# Side-chain swaps in a nanobody directed at HypA

Target, the hydrogenase maturation factor HypA from Parabacteroides distasonis: MHELSIARSIVELVEEQADNRGASVVEELELEIGHLSGVEIQTLEFALDSAIKGSKLEKARIIRHYIEGEGQCSDCETIFPMNALFSPCPHCGSYLVKILKGKELRVKSIVIKKE

Starting nanobody: DVQLVESGGGVVQPGGSLRLSCVASGYSFRHYSYGWYRQAPGKEREKVAHISVGGGADYADSAKGRFTISRDESKNTVYLQMNSLRPEDTAAYYCRAINTIMGEDYWGQGTLVTVSS

In silico complex, binder last:
């Protein structure tokens, strides 16, 4: 499962950041998740809940920022909301669309407890 | 933190070959993508090759057909095999490690390649 692999990567990478700082507990994880990132958001949330069990993130507060898709047509320069990749411009029908936001899938911040 | 150490640079004649190595130290080598970049005197740094987490490679036009990027998970090492070298390939070559999920972007110190006739 694509989302499970991503969730496991997030947990592993965050644990390494904690380990590098001598921390045994991650208290908070802040994520940015775009609607055009290529992940199914509910599936990712389930996968993340599974992946944190038994990890340094098990008790962490998870903060999720969902970022709506937005594109700009290269032919007519119209900026429009996007809810799916490969959407044509609603103004002129062009498929030459630059994605301005919504592809985010990243860790924004981590809070650790040093012990 | 990932640290990157490049090696394998040197002086070669036109038409020659070199293999650059970039040894990554740190955890999670497999979760990073890697690139080779170069900067000739008086020029801006430019991408030469990139290899994804999954092993897919892409190349700048100037490198296609002559250079091959590869990664060896068991040695935490990224390679750039450079064949059919030309004087215009003369540059400092830099390894770059990227993880967009963590917002991490690391550079090596570089290794010098000189191609002289």
């Amino acid at each position: 499962m694509h989302e499970l692999s991503i969730a496991r990567s997030i947990v592993e990478l965050v644990e390494e950041q904690a380990d590098n700082r001598g921390a045994s507990v991650v208290e908070e994880l802040e994520l940015e998740i775009g609607h055009l990132s290529g992940v199914e958001i509910q599936t990712l949330e389930f996968a993340l809940d599974s992946a944190i069990k038994g990890s340094k993130l098990e008790k962490a507060r998870i903060i999720r920022h969902y970022i709506e898709g937005e594109g700009q047509c290269s032919d007519c320069e119209t900026i429009f909301p996007m809810n799916a990749l490969f959407s044509p411009c609603p103004h002129c029908g062009s498929y030459l669309v630059k994605i301005l936001k919504g592809k985010e899938l990243r860790v924004k911040s981590i809070v650790i407890k040093k012990e | 933190d990932v640290q990157l150490v490049e090696s394998g640079g040197g002086v070669v004649q036109p038409g020659g070959s070199l293999r650059l190595s970039c040894v990554a130290s740190g955890y999670s080598f497999r979760h990073y993508s890697y690139g080779w970049y170069r900067q000739a005197p008086g020029k801006e740094r430019e991408k030469v090759a990139h290899i994804s987490v999954g092993g897919g490679a892409d190349y700048a036009d100037s490198a296609k057909g002559r250079f091959t990027i590869s990664r060896d998970e068991s040695k935490n090492t990224v390679y750039l095999q450079m064949n059919s070298l030309r004087p215009e390939d003369t540059a400092a070559y830099y390894c770059r490690a990227i993880n967009t999920i963590m917002g991490e972007d690391y550079w090596g110190q570089g290794t010098l390649v000189t191609v002289s006739s």

The site comprises a helical stretch of HypA from I6 to R21 and the strand residues L105, R106 and V107. Numbering is sequential along each chain, with no antibody scheme applied.

In the starting nanobody, CDR1 lies along the target helix: Y27 and S28 meet E16, R30 forms a salt bridge with E12, and H31 contacts S9, E12 and L13. In CDR3, I101 makes a backbone hydrogen bond with target V107, M102 rests against L13, Q17 and V107, and E104 hydrogen-bonds to Q17.

All structures and binding outcomes here are computed, and none has been checked by experiment. Each step alters the nanobody and is compared with the parent sequence, meaning the best design up to that point.

## Step 1: T100D

The CDR3 swap T100D is predicted to be damaging. The threonine only grazes target L105 and R106, and with aspartate the complex cannot be placed reliably. A nearby arginine is evidently not enough to make an acid useful here, and the parent is kept.

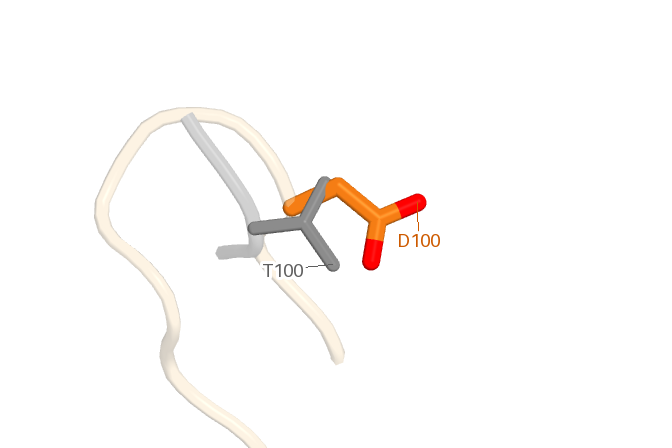
T100D, with the old side chain gray and the new one orange; target residues, blue in these close-ups, are too distant to be drawn. Throughout, dashed lines are the polar contacts of just the one model drawn; the discussion ignores those that don't recur across predictions.

## Step 2: I101G

With I101G in CDR3, the modelled interaction gets weaker. The isoleucine's backbone pairs with target V107, whereas the glycine variant has no dependable binding geometry. Glycine can make the same hydrogen bond, so the likely cost is the missing side chain or a more flexible loop. The swap is dropped.

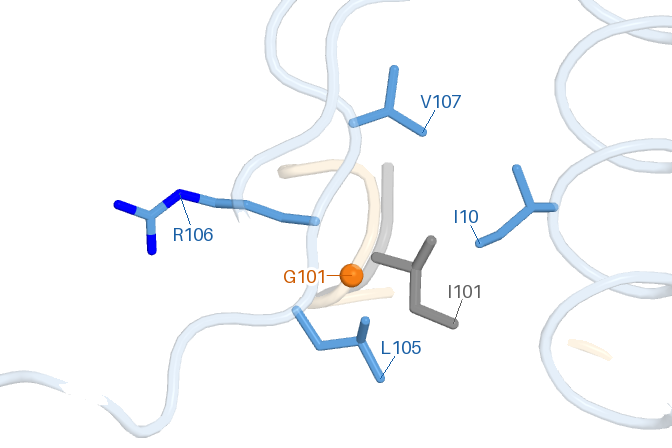
I101G laid onto the earlier design's pose, with target I10, L105, R106 and V107.

## Step 3: N99H

N99H, also in CDR3, is computed to be unfavorable. The asparagine lightly touches target L13, and histidine leaves the docking uncertain, possibly because its ring needs more room. The starting sequence remains the parent.

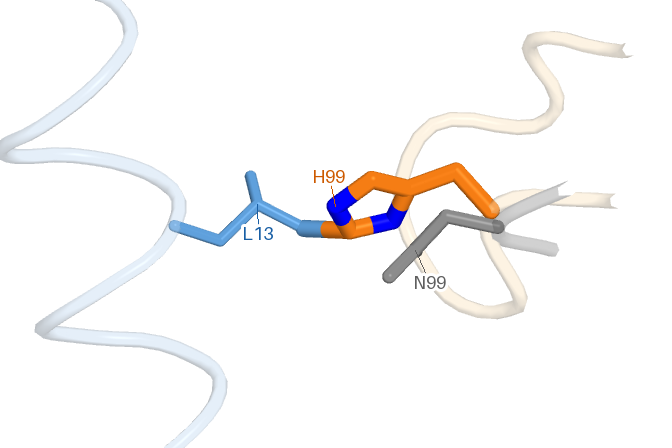
N99H beside target L13.

## Step 4: E104L

The CDR3 variant E104L is predicted to bind much more tightly. Glutamate's hydrogen bond to target Q17 gives way to a glancing contact of leucine with L13 and Q17. Elsewhere, nanobody Y27 gains hydrogen bonds to target D19 and the E16 backbone, and N99 settles against L13, while H31 loses its bond to S9.

Leucine's own contacts seem too slight to explain the gain. Removing a charge beside the hydrophobic L13 may let both loops sit better on the helix. E104L becomes the parent sequence.

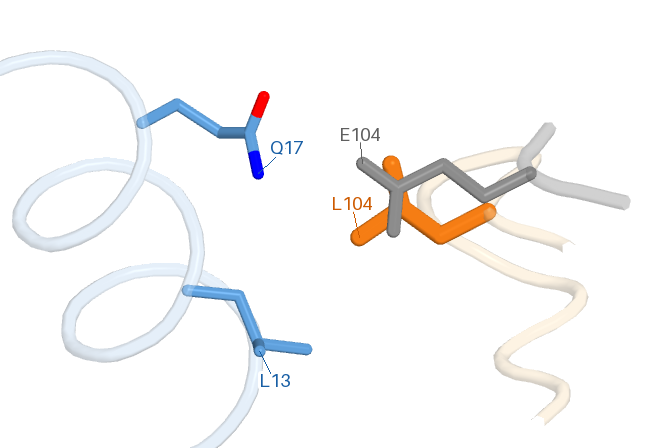
E104L with target L13 and Q17.

## Step 5: Y106E

Y106E, at the end of CDR3, makes the modelled interaction much weaker. The tyrosine skims target Q17, while glutamate finds no lasting partner. Nanobody Y27 loses its bonds to D19 and the E16 backbone, although S28 gains a backbone bond to E16 and H31 regains S9. The ring may support the loop arrangement, or another acid may be unwelcome near the acidic helix. Y106 is retained.

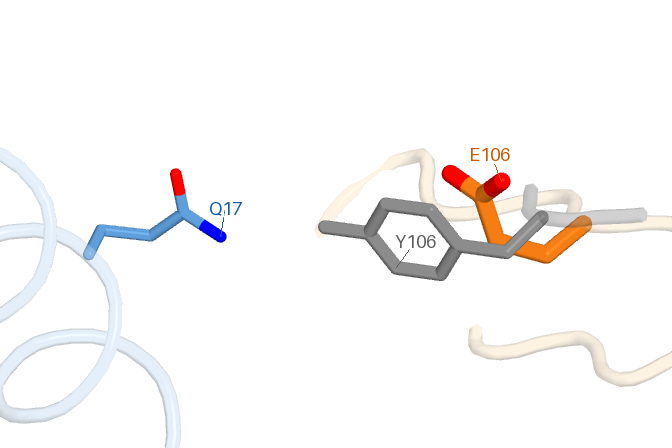
Y106E near target Q17.

## Step 6: S28H and Y32R

Together, the CDR1 swaps S28H and Y32R are predicted to be severely damaging. Both original residues lie against target L13 in the parent, and the variant yields no trustworthy complex. A bulkier ring and a positive charge could each suit that leucine poorly, but their effects cannot be separated. Neither is kept.

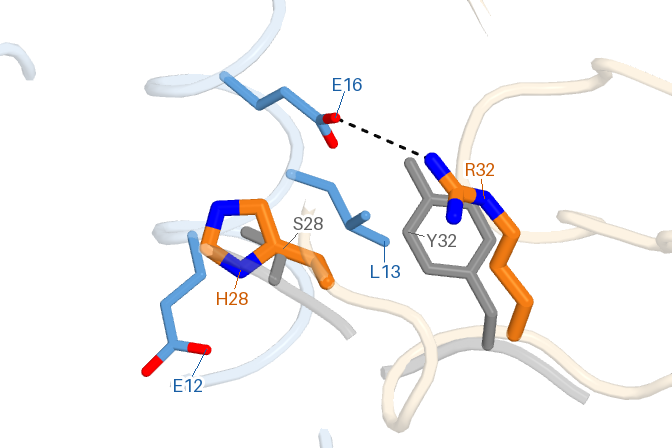
S28H and Y32R with target E12, L13 and E16.

## Step 7: I101T

The I101T variant is predicted to bind more weakly. In the parent, this isoleucine nestles among target I6, I10, L105 and R106. Threonine keeps I10, R106 and the backbone bond to V107, but loses I6 and L105. As with glycine, the result suggests that nonpolar bulk matters in addition to backbone pairing, and isoleucine stays.

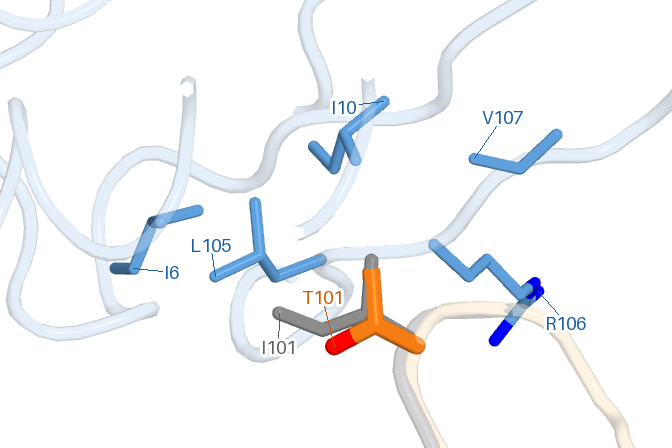
I101T among target I6, I10, L105, R106 and V107.

## Step 8: L104Q

L104Q is computed to be strongly unfavorable. Glutamine still brushes target Q17 but no longer reaches L13. The gains of step 4 also disappear: the bonds from nanobody Y27 to D19 and the E16 backbone, and the close contact of N99 with L13. Since glutamine is neutral, leucine's advantage probably involves its hydrophobicity and goes beyond removing a charge. L104 is retained.

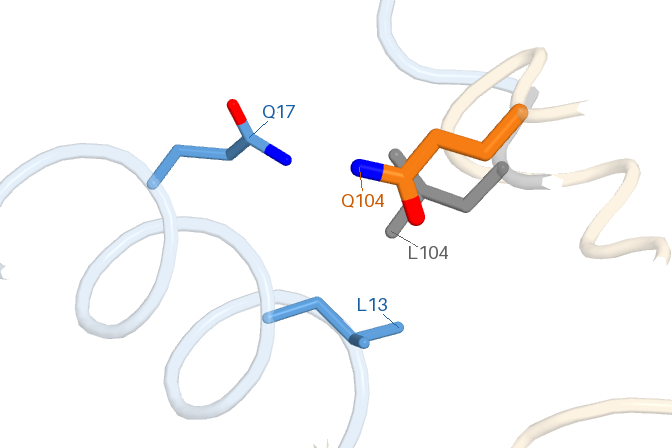
L104Q with target L13 and Q17.

## Step 9: M102F

When CDR3 takes M102F, the modelled interaction gets far weaker. Both side chains contact target L13, V14 and V107, but nanobody Y27 loses its packing against E16 and its bond to that residue's backbone. A rigid ring may fit where the flexible methionine does only by shifting the nanobody along the site. The parent is unchanged.

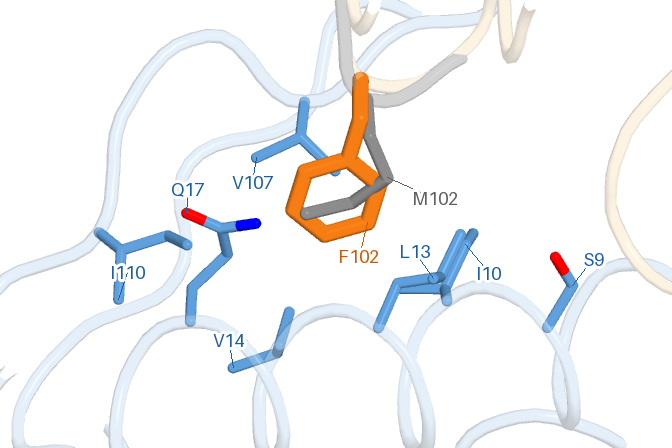
M102F with target S9, I10, L13, V14, Q17, V107 and I110.

## Step 10: N99H

N99H, now in the parent carrying L104, is predicted to be highly damaging. Asparagine sits snugly against target L13 in this background, and histidine again leaves the complex poorly defined. This is consistent with limited space at position 99, and the swap is discarded.

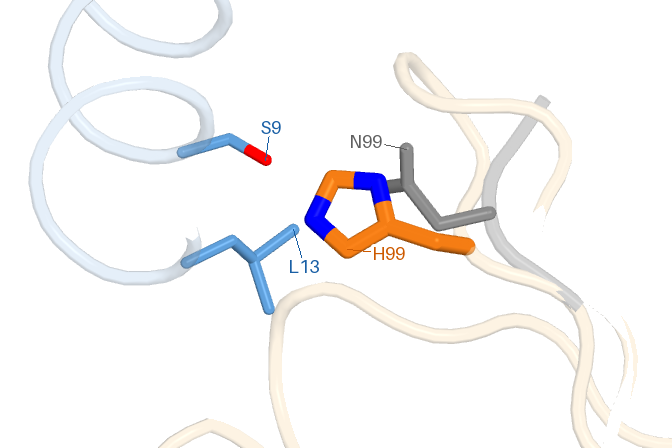
N99H laid onto the earlier design's pose, with target S9 and L13.

## Step 11: N99H and L104P

Combining N99H with L104P is computed to be very unfavorable. Both original residues touch target L13, and no reliable arrangement emerges without them. Proline could distort CDR3, but N99H alone already causes such a loss, so its separate effect is unknown. The parent is kept.

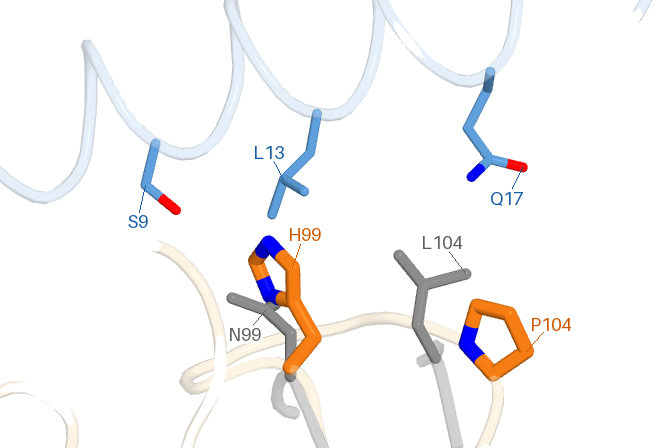
L104P and N99H laid onto the earlier design's pose, with target S9, L13 and Q17.

## Step 12: Y27K and I101D

The variant with Y27K in CDR1 and I101D in CDR3 is predicted to bind far more weakly. The tyrosine engages target E16 and D19, and the isoleucine fills the patch around I6, I10 and L105; the variant cannot be docked with confidence. Burying aspartate in that patch is a plausible cause, given steps 2 and 7, but neither swap is isolated. Both are dropped.

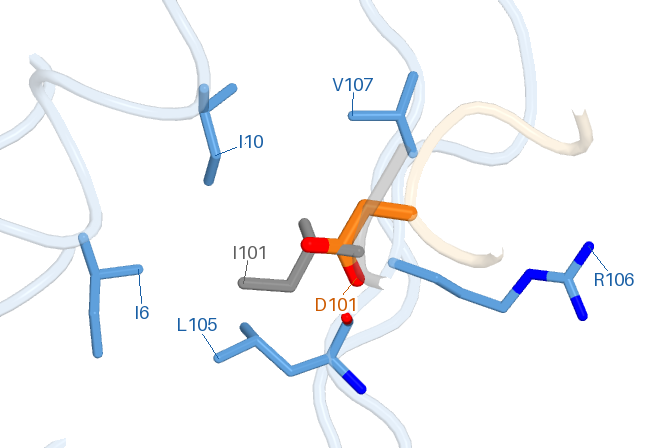
I101D with target I6, I10, L105, R106 and V107.

## Step 13: Y32Q

Y32Q alone weakens the modelled interaction sharply. The CDR1 tyrosine covers target L13, and with glutamine the binding mode becomes uncertain. In line with step 6, a broad aromatic face seems to suit this leucine better than a flexible polar group. Y32 remains.

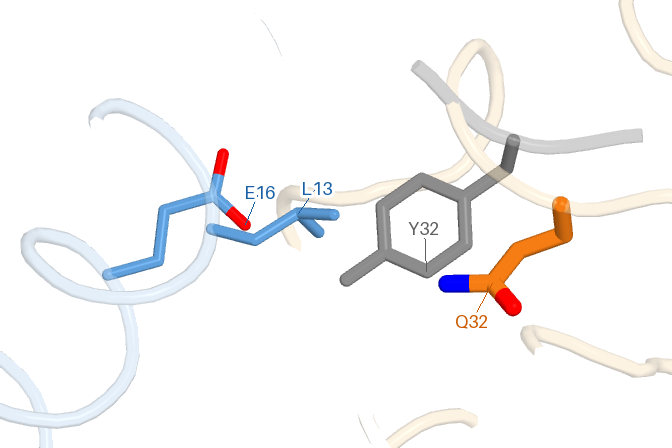
Y32Q with target L13 and E16.

## Step 14: G56S and G103E

G56S in CDR2 and G103E in CDR3 are together predicted to be tolerated, with essentially no change. Position 56 makes no persistent target contact as either residue. At position 103, glutamate adds a salt bridge to target R106 where glycine had no partner. Water may compete with this ion pair and limit its value. The parent stays in place.

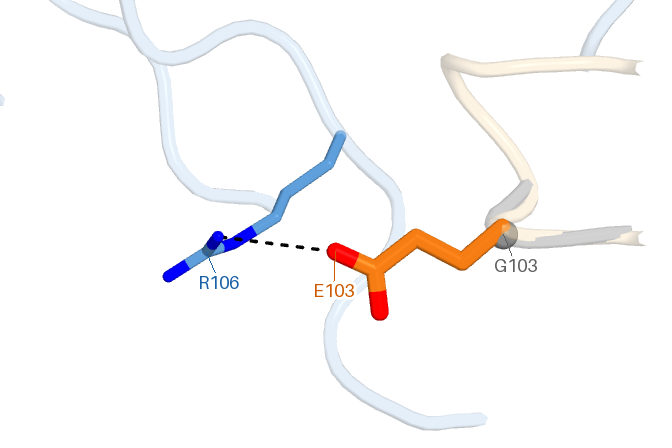
G103E beside target R106.

## Step 15: R30F and T100G

R30F in CDR1, paired with T100G in CDR3, is computed to be strongly unfavorable. The arginine forms a salt bridge with target E12 and the threonine grazes R106, while the variant has no credible docked structure. Losing the charge pair and loosening CDR3 are both possible causes. Neither swap is carried forward.

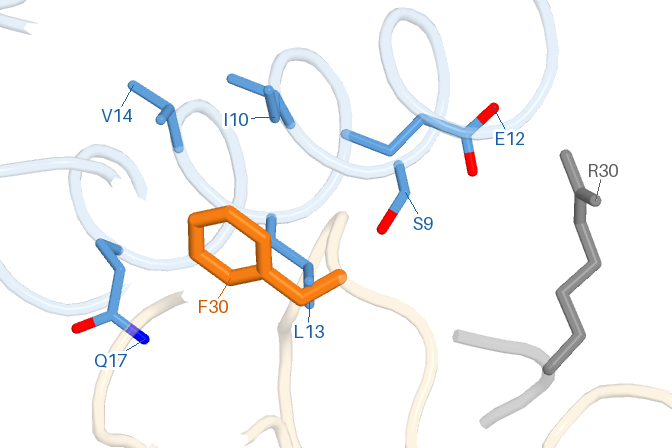
R30F laid onto the earlier design's pose, with target S9, I10, E12, L13, V14 and Q17.

## Step 16: N99A

N99A is predicted to be tolerated, leaving binding about level. Alanine preserves the contact with target L13. Nanobody S28 gains a backbone bond to E16 and H31 a bond to S9, while I101 loses contact with R106. Set beside histidine, this suggests that small size matters more than the amide. With no clear gain, N99 is kept.

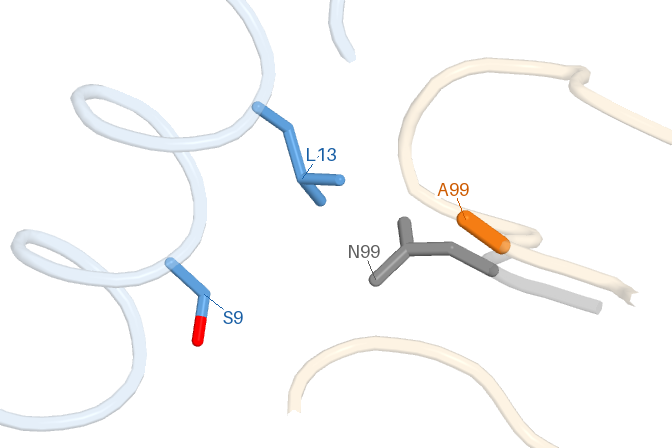
N99A with target S9 and L13.

## Step 17: H31Y

With H31Y in CDR1, the nanobody is predicted to bind more weakly. Tyrosine reproduces histidine's packing against target S9, E12 and L13 and its hydrogen bond to E12. However, nanobody Y27 loses its bonds to D19 and the E16 backbone, perhaps because the larger ring nudges the loop. H31 is retained.

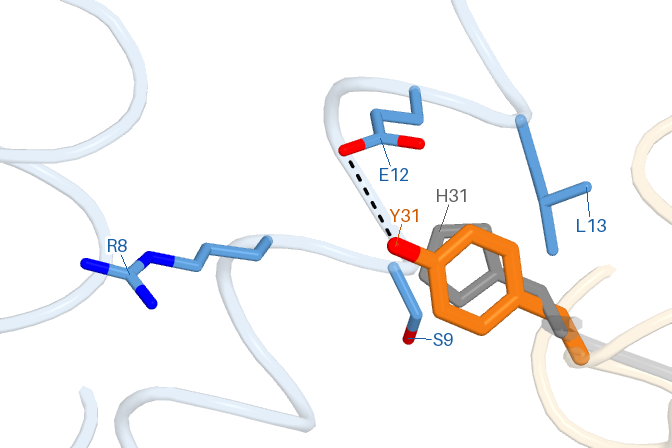
H31Y with target R8, S9, E12 and L13.

## Step 18: Y27R and T100Q

With Y27R and T100Q together, the modelled interaction gets stronger. Arginine keeps the packing against target E16 and the bond from its own backbone, but loses tyrosine's bond to the E16 backbone. The hydrogen bond to D19 becomes a salt bridge. Glutamine 100 has no stable target contact, where threonine grazed R106.

A positive charge on this acidic part of the helix is the likelier explanation, although neither swap is tested alone. Both enter the parent sequence.

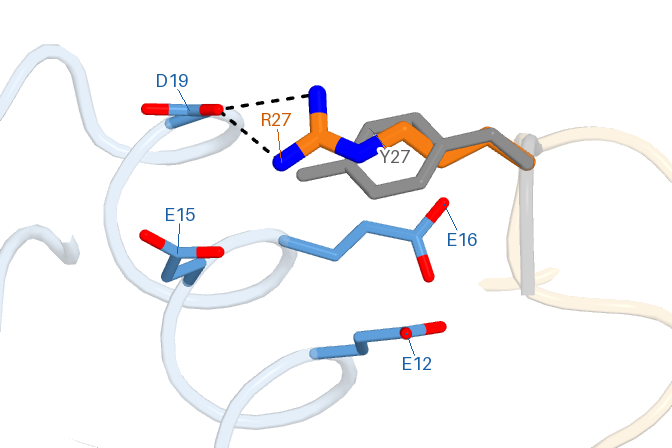
Y27R with target E12, E15, E16 and D19.

## The resulting design

The best design overall carries Y27R, T100Q and E104L: DVQLVESGGGVVQPGGSLRLSCVASGRSFRHYSYGWYRQAPGKEREKVAHISVGGGADYADSAKGRFTISRDESKNTVYLQMNSLRPEDTAAYYCRAINQIMGLDYWGQGTLVTVSS

It is predicted to bind much more tightly than the starting nanobody, and its interface is modelled with confidence. That interface also includes a salt bridge from framework D1 to target R21.

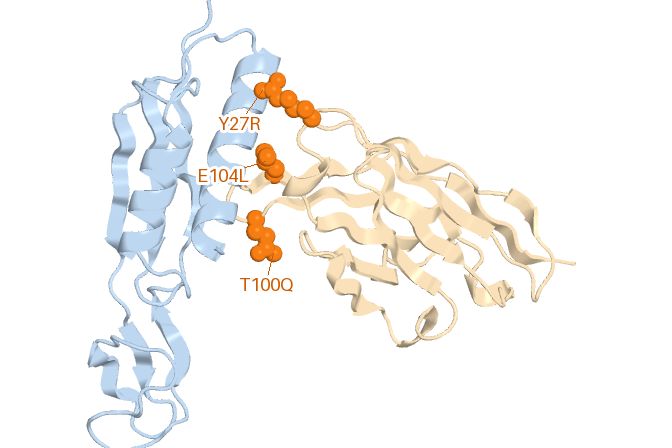
The whole final complex, with HypA pale blue, the nanobody pale orange and the side chains that differ from the start as orange spheres.

## What the predictions favor at this site

The predictions favor a hydrophobic center with positive charges facing the acidic side of the helix. Nanobody I101 supplies nonpolar bulk for target I6, I10 and L105 while pairing with the V107 backbone. Flexible M102 covers target L13, V14 and V107. Around L13, the preferred nanobody residues are aromatic Y32, a small asparagine or alanine at 99, and leucine at 104.

Along the helix, nanobody R27 and R30 pair with target D19 and E12, though neither charge is tested in isolation. S28 hydrogen-bonds to E16, and histidine suits position 31 better than tyrosine.

The predictions argue against smaller or polar residues at nanobody position 101, glutamate or glutamine at 104, glutamine at 32, acids at 100 and 106, and the bulkier rings tried at 99 and 102. An added salt bridge need not help, and a swap that keeps its own contacts can still cost others across the interface.